# Tuning a nanobody against an AlpA family regulator

The target is a bacterial AlpA family transcriptional regulator.

Target sequence: MARTLHFNQSNPIPGTGFLRLAQIVGDVKQEIPPLLPISKTAWYNGVKSGIYPKPIQLNPRTTVYKVEDIKALIERLSSQQA

Starting nanobody, numbered sequentially: QVQLQESGGGLVQAGGSLRLSCAASGRTSSIRIMGWFRQAPGKEREFVAAILLWLGVTKYVDSVKGRFTISRDNSKNTVYLEMNSLKPEDTAVYYCGATRRPIILPVRESDYDYWGQGTQVTVSS

In silico complex, binder last:
């Protein structure tokens, strides 16, 4: 079978239904392009204020976000554009 | 670079259905958004629908909501526009557009960097 090519080869869809912060705001070191043009600091402030989804803490070093919550955020942000 | 090829246009009676396809080739791995625009004679090219290829989030112009569905098959580098309940006012050349830019579901023609040649959709009464 020929190898399947994906449009976004550097940021594959996670099989677990969760995203890490780097998959949302990007990470230059890991070569992960940003999904949203939001700095890490702005993201955390938005989570604190409630405009961005709350994370799930899997362990002390691993914070994740539900894919469905991120999809809903993108839908909301796109509807606010002029 | 990126080449986009639309197909699936044609003549259909009002109330009918068509499915458009847009195949992307070339350097496609970092394309983020693909979308459909249309241009009726004497009018500006207008936004129809867009899809974020990674997560499948979509956006539609109000006039097509509930009638048109954009979808993608990332393994084939292809997006589709399923058009149902077609009306004569849907008659236009339909263009596929793509962008690598980190813009959230862009609706303006100037936000898209790559374009196909277009496919004609004609809806007769």
């Amino acid at each position: 079978m020929a190898r399947t090519l994906h449009f976004n080869q550097s940021n594959p869809i996670p099989g677990t239904g969760f995203l890490r912060l780097a998959q949302i705001v990007g990470d230059v070191k890991q070569e992960i392009p940003p999904l949203l043009p939001i700095s890490k600091t702005a993201w955390y402030n938005g989570v604190k204020s409630g405009i961005y989804p709350k994370p799930i803490q899997l362990n002390p070093r691993t914070t994740v976000y539900k894919v469905e919550d991120i999809k809903a955020l993108i839908e909301r942000l796109s509807s606010q554009q002029a | 670079q990126v080449q986009l090829q639309e197909s699936g246009g044609g003549l259909v009676q009002a109330g009918g259905s068509l499915r458009l396809s847009c195949a992307a080739s070339g350097r496609t791995s970092s394309i983020r958004i693909m979308g459909w625009f249309r241009q009726a004679p004497g009018k500006e090219r207008e936004f129809v629908a867009a899809i974020l290829l990674w997560l499948g989030v979509t956006k539609y112009v109000d006039s097509v909501k509930g009638r048109f569905t954009i979808s993608r098959d990332n393994s084939k580098n292809t997006v589709y526009l399923e058009m149902n309940s077609l009306k004569p006012e849907d008659t236009a050349v339909y263009y596929c557009g793509a962008t690598r830019r980190p813009i959230i579901l862009p609706v303006r023609e100037s936000d898209y960097d790559y374009w196909g040649q277009g496919t004609q959709v004609t809806v007769s009464s």

All structures and binding effects here, however plausible, are computed rather than measured.

## CDR2 and its CDR3 neighbours

How would Trp54 to Arg with Ile103 to Leu change the nanobody's engagement with the target? Trp54 hydrogen-bonds to the target's Asn11 backbone and rests against Asn11, Pro12, Ile13, Leu19 and Leu35; binder Ile103 has no lasting contact.

Predicted engagement strengthens, and this variant becomes the current lead. Arg54 meets target Asn8, Ile13 and Leu35 and hydrogen-bonds to the Pro33 backbone, while binder Leu103 stays free. Arginine may suit this loop's exposed carbonyls, though neither replacement is tested alone.

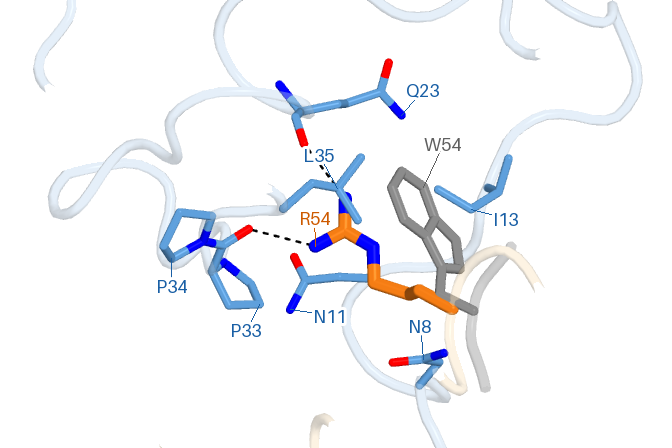
Trp54 to Arg near target Ile13, Pro33 and Leu35, with the old side chain gray, the new one orange and target residues blue. Only one of the repeated predictions is pictured each time, with dashes for its possible hydrogen bonds; the discussion ignores those that don't recur across predictions.

What is Leu55 to Glu likely to do to binding, given that the leucine lies against target Ile13, Leu35 and Lys71?

Predicted binding falls sharply, and no reliable pose emerges. Despite the nearby lysine, this largely nonpolar site probably cannot repay the cost of burying a carboxylate.

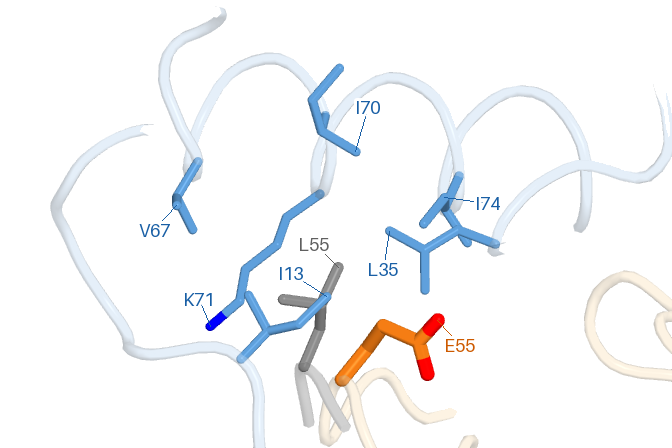
Leu55 to Glu near target Ile13, Leu35 and Lys71.

Which way does binding move with Ile104 to Glu, a CDR3 replacement where the isoleucine touches target Leu36, Pro37, Leu77 and Ser78?

Computed binding moves steeply downward, leaving the pose uncertain. A charge is probably unwelcome among these leucine and proline side chains.

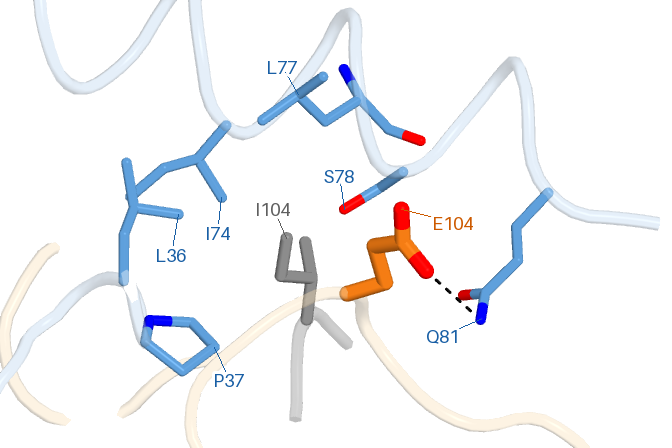
Ile104 to Glu near target Leu36, Pro37 and Leu77.

How would Arg54 to Ile, Val57 to Ile, Pro102 to Val and Val107 to Ile affect engagement? Arg54 bonds to target Pro33, Val57 meets target Lys71, Ile74 and Glu75, Pro102 touches target Pro37, and Val107 has no regular partner.

Modelled engagement weakens greatly. Without a dependable structure, the loss cannot be assigned to any one replacement.

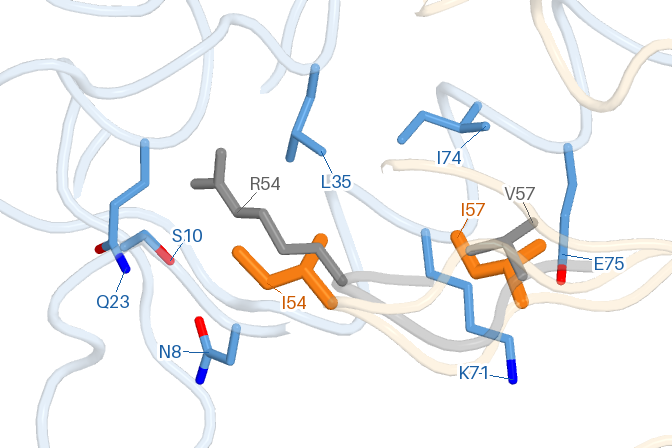
Arg54 to Ile and Val57 to Ile near target Leu35, Lys71 and Ile74.

What is Arg54 to Ile likely to do alone, at its site beside target Asn8, Ile13, Pro33 and Leu35?

It is predicted to diminish binding, though less than the preceding combination. Ile54 keeps only target Asn8. A short hydrocarbon side chain cannot reproduce arginine's reach or its hydrogen bond, which plausibly explains the loss.

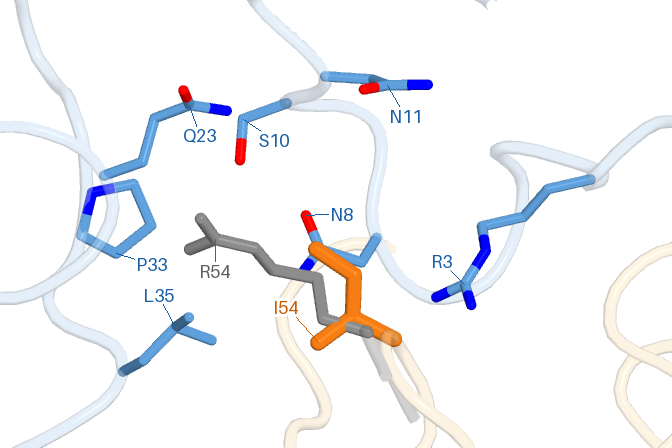
Arg54 to Ile near target Asn8, Pro33 and Leu35.

## The target's proline-rich loop and C-terminal end

In which direction do Arg32 to Leu, Thr99 to Val, Ile104 to Leu and Asp111 to Ser send binding? Arg32 hydrogen-bonds to the target backbone at Pro34 and Leu35, and Ile104 sits by target Pro37 and Leu77. The other two make no sustained contact.

Upward: predicted binding improves, and all four enter the current lead. Leu32 rests on target Pro33, while Leu104 retains target Pro37 and Leu77 and bonds through its backbone to Gln81. Better nonpolar fit may contribute, but this step cannot separate the replacements.

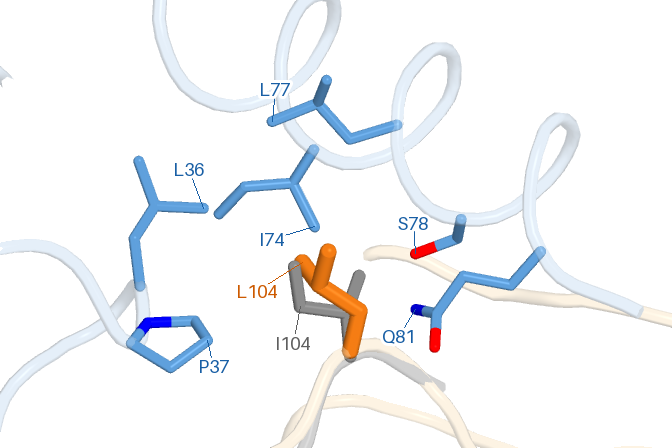
Ile104 to Leu near target Pro37, Leu77 and Gln81.

How would engagement respond to Leu32 to Phe, Leu53 to Met, Leu104 to Thr and Arg108 to Asn? In order, the old residues meet target Pro33, Phe7, the Pro37–Leu77 patch and, faintly, Ala82.

It is expected to weaken considerably. Phe32 touches target Pro33 and Pro34, and Thr104 touches target Leu77 and Ser78, but Met53 and Asn108 find no stable partner. Reduced hydrophobic packing at positions 53 and 104 is a possible cause.

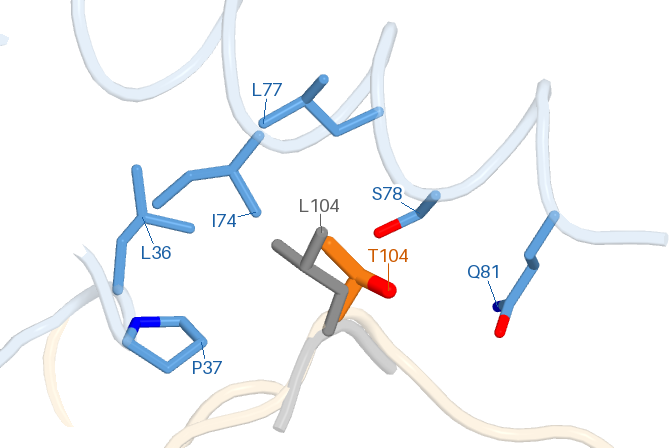
Leu104 to Thr near target Pro37, Leu77 and Ser78.

What are Lys59 to Asn and Leu104 to His likely to do? Lys59 hydrogen-bonds to the target's Ser78 backbone, and Leu104 covers target Pro37 and Leu77.

They greatly diminish predicted binding, with no trustworthy arrangement of the complex. Asparagine may be too short to keep the bond, or histidine too polar for the patch.

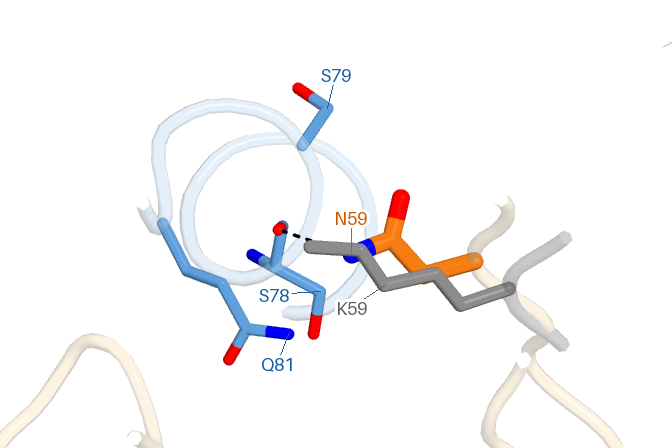
Lys59 to Asn near target Ser78, Ser79 and Gln81.

Where does binding go with Leu53 to Tyr, Lys59 to Asn, Leu105 to Gln and Arg108 to Lys? Leu53 touches target Phe7, Lys59 and Leu105 engage target Ser78, and Arg108 grazes target Ala82.

Computed binding deteriorates severely, and the pose is unresolved. Disturbing both ends of the interface may be responsible, but no replacement is isolated.

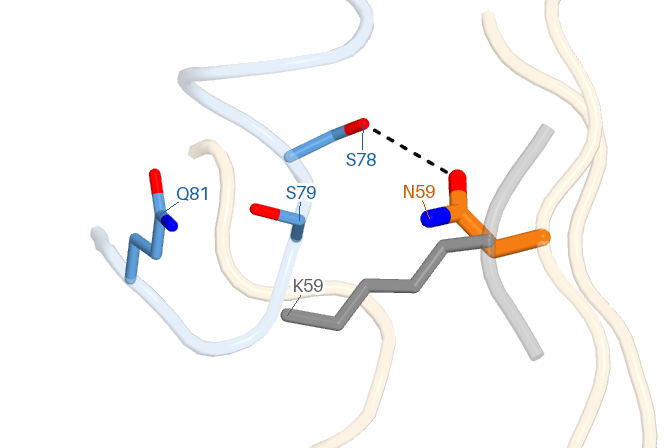
Lys59 to Asn beside target Ser78 and Gln81.

How would Val107 to Ser alter engagement, when the valine only brushes target Ala82?

Modelled engagement strengthens, and Ser107 joins the current lead. It hydrogen-bonds to the target's Ala82 backbone, while binder Lys59 and Leu104 gain packing against target Ser78. A small hydroxyl-bearing side chain seems to suit the polar chain end.

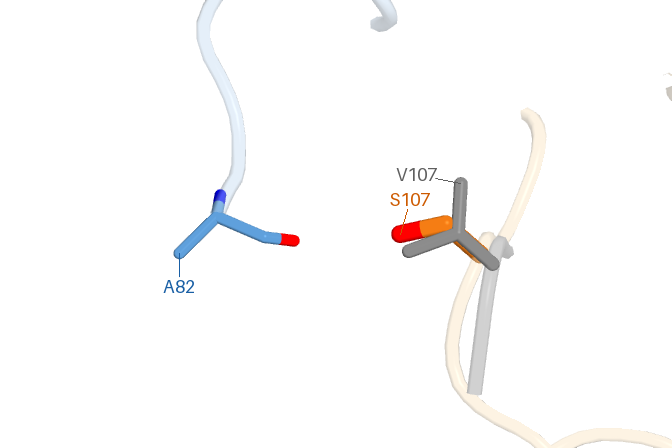
Val107 to Ser near target Ala82.

What is the likely effect of Thr28 to Ile, Leu53 to Met, Leu104 to Asn and Leu105 to Tyr? Thr28 bonds to the target's Leu5 backbone and, like Leu53, touches target Phe7. Leu104 covers target Pro37, Leu77 and Ser78, and the Leu105 backbone bonds to target Ser78 and Gln81.

Predicted binding drops heavily, without a credible pose. Losing the threonine hydroxyl or making position 104 polar could each contribute.

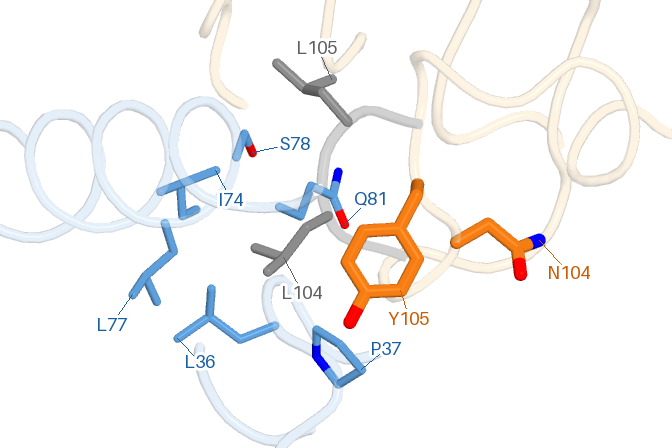
Leu105 to Tyr and Leu104 to Asn, overlaid on the earlier pose, near target Pro37, Leu77 and Ser78.

Which way does Leu103 to Trp move binding, starting from a glancing contact with target Pro37?

Far downward, in the prediction. Trp103 settles against target Pro37, but binder Leu104 loses that contact and Arg54 loses its bond to target Pro34. The bulky ring may displace more useful interactions than it adds.

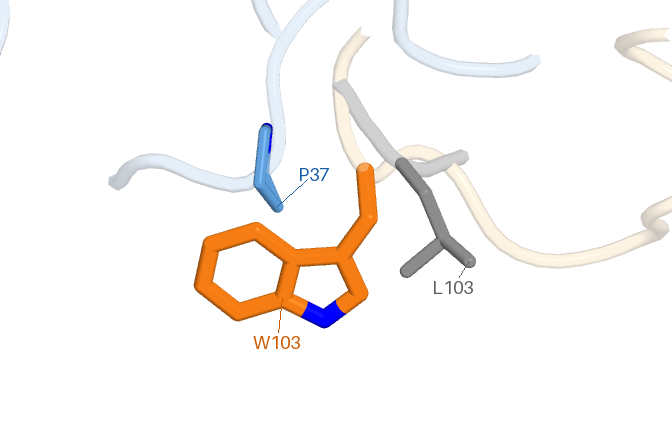
Leu103 to Trp near target Pro37.

## CDR1 and the adjoining loops

How would Leu32 to Ile change engagement, with the leucine resting on target Pro33?

Computed engagement weakens. Ile32 holds no lasting contact, and binder Arg54 loses its packing against target Pro33 and its bond to Pro34. Branching nearer the backbone probably fits this spot less well, despite the similar size.

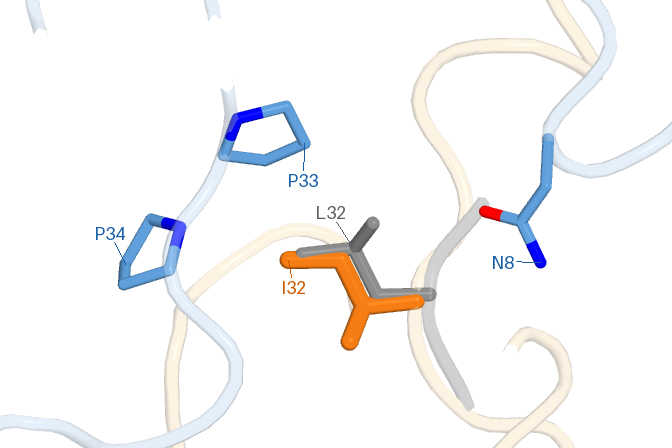
Leu32 to Ile near target Asn8, Pro33 and Pro34.

What are Leu55 to Asp and Leu105 to Gln likely to do? Leu55 nestles among target Ile13, Leu35 and Lys71, while Leu105 engages target Ser78 and Gln81.

They are predicted to diminish binding greatly, and the nanobody cannot be placed reliably. The earlier glutamate result suggests that negative charge at position 55 is costly, although Gln105 may contribute.

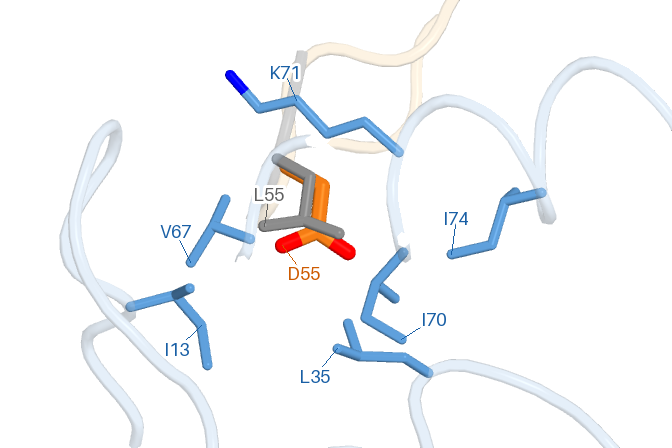
Leu55 to Asp, overlaid on the earlier pose, near target Ile13, Leu35 and Lys71.

In which direction does binding shift with Arg54 to Tyr and Pro102 to Asn? Arg54 lies along target Asn8, Ile13, Pro33 and Leu35 and bonds to the Pro33 and Pro34 backbone; Pro102 touches target Pro34.

Modelled binding deteriorates sharply. Tyr54 touches target Leu35 and bonds to Gln23, while Asn102 touches target Pro34 and Pro37 and bonds to the Leu36 backbone. These gains may not repay the loss of arginine's hold on the loop, though either replacement could be at fault.

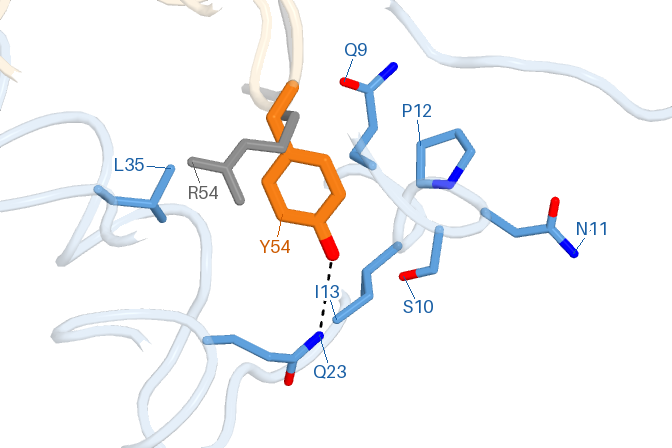
Arg54 to Tyr near target Ile13, Gln23 and Leu35.

How would Ile31 to His affect engagement, given that the isoleucine presses against target Phe7?

Predicted engagement becomes much weaker. The pose shifts, His31 meets target Pro33 instead, and binder Ala24 and Thr28 also leave target Phe7. Isoleucine probably helps form a nonpolar seat for that ring.

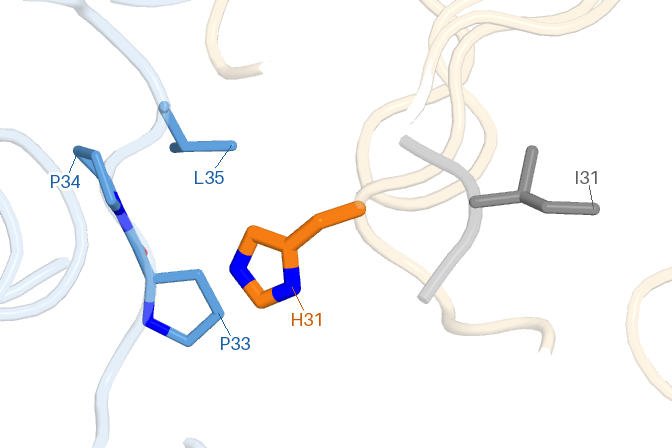
Ile31 to His, with the old binder overlaid on the new pose, near target Pro33, Pro34 and Leu35.

What is likely to follow from Arg54 to Ile, Val57 to Asp, Leu104 to Ser and Pro106 to Leu? Respectively, the old residues meet the target's Pro33 loop, its helix around Ile74, its Pro37–Leu77 patch and, marginally, Gln81.

Computed binding falls far below that of the current lead, with no dependable pose. Ile54 is already unfavorable in an earlier design, and polar groups at two hydrophobic contacts probably add to the cost.

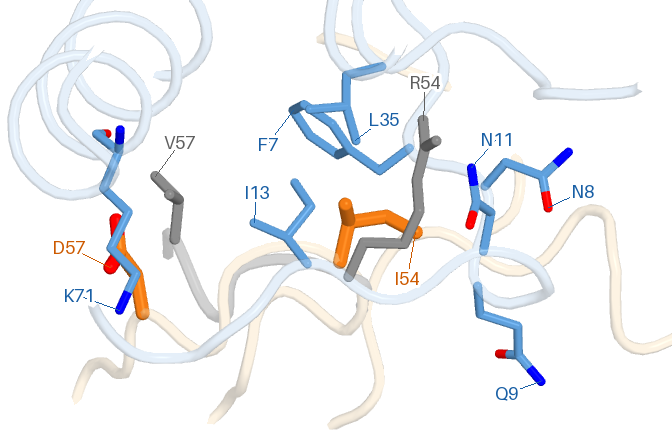
Arg54 to Ile and Val57 to Asp near target Ile13, Leu35 and Lys71.

Which way does binding go with Ile31 to Val, Leu32 to Gly, Leu55 to Pro and Leu105 to Gly? In order, the old side chains touch target Phe7, Pro33, the Ile13–Leu35–Lys71 site and Ser78.

Predicted binding goes steeply downward, and the pose is uncertain. Smaller side chains presumably sacrifice packing, while glycine and proline may alter the loops' shapes.

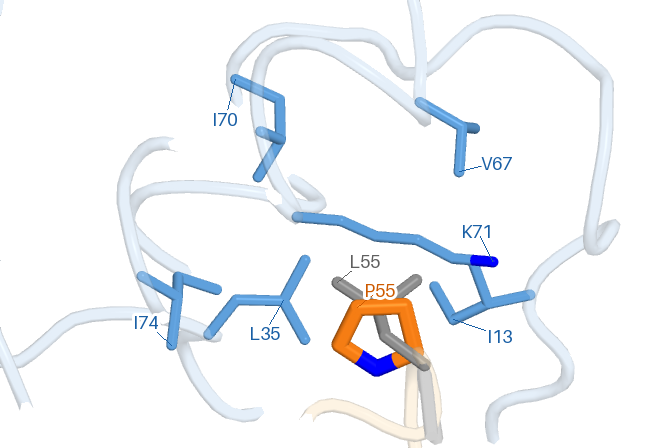
Leu55 to Pro, overlaid on the earlier pose, near target Ile13, Leu35 and Lys71.

## The whole interface

The best design carries Arg32 to Leu, Trp54 to Arg, Thr99 to Val, Ile103 to Leu, Ile104 to Leu, Val107 to Ser and Asp111 to Ser. It is predicted to bind far better than the starting nanobody, with a confidently modelled interface.

Its sequence is: QVQLQESGGGLVQAGGSLRLSCAASGRTSSILIMGWFRQAPGKEREFVAAILLRLGVTKYVDSVKGRFTISRDNSKNTVYLEMNSLKPEDTAVYYCGAVRRPLLLPSRESSYDYWGQGTQVTVSS

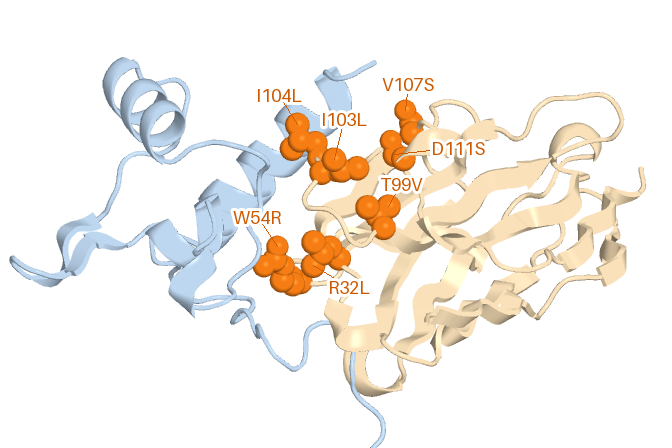
The whole complex, with the target pale blue, the binder pale orange and side chains that differ from the start as orange spheres.

The predictions favor aliphatic side chains of the right shape: Ile31, with Met34 and Leu53, around target Phe7; Leu32 on target Pro33; Leu55 by target Ile13 and Leu35; Val57 and Leu105 along the target helix; and Leu104 between target Pro37 and Leu77. They also favor polar side chains that reach the target's backbone: Arg54 to Pro33 and Pro34, Lys59 to Ser78, and Ser107 to Ala82. The evidence is most direct at binder positions 31, 32, 54, 55, 104 and 107, each replaced alone.

They argue against acidic residues at 55 or 104, histidine at 31, isoleucine at 32 or 54, and tryptophan at 103. Other polar residues at 104 also look unfavorable, though they are tested only in combinations.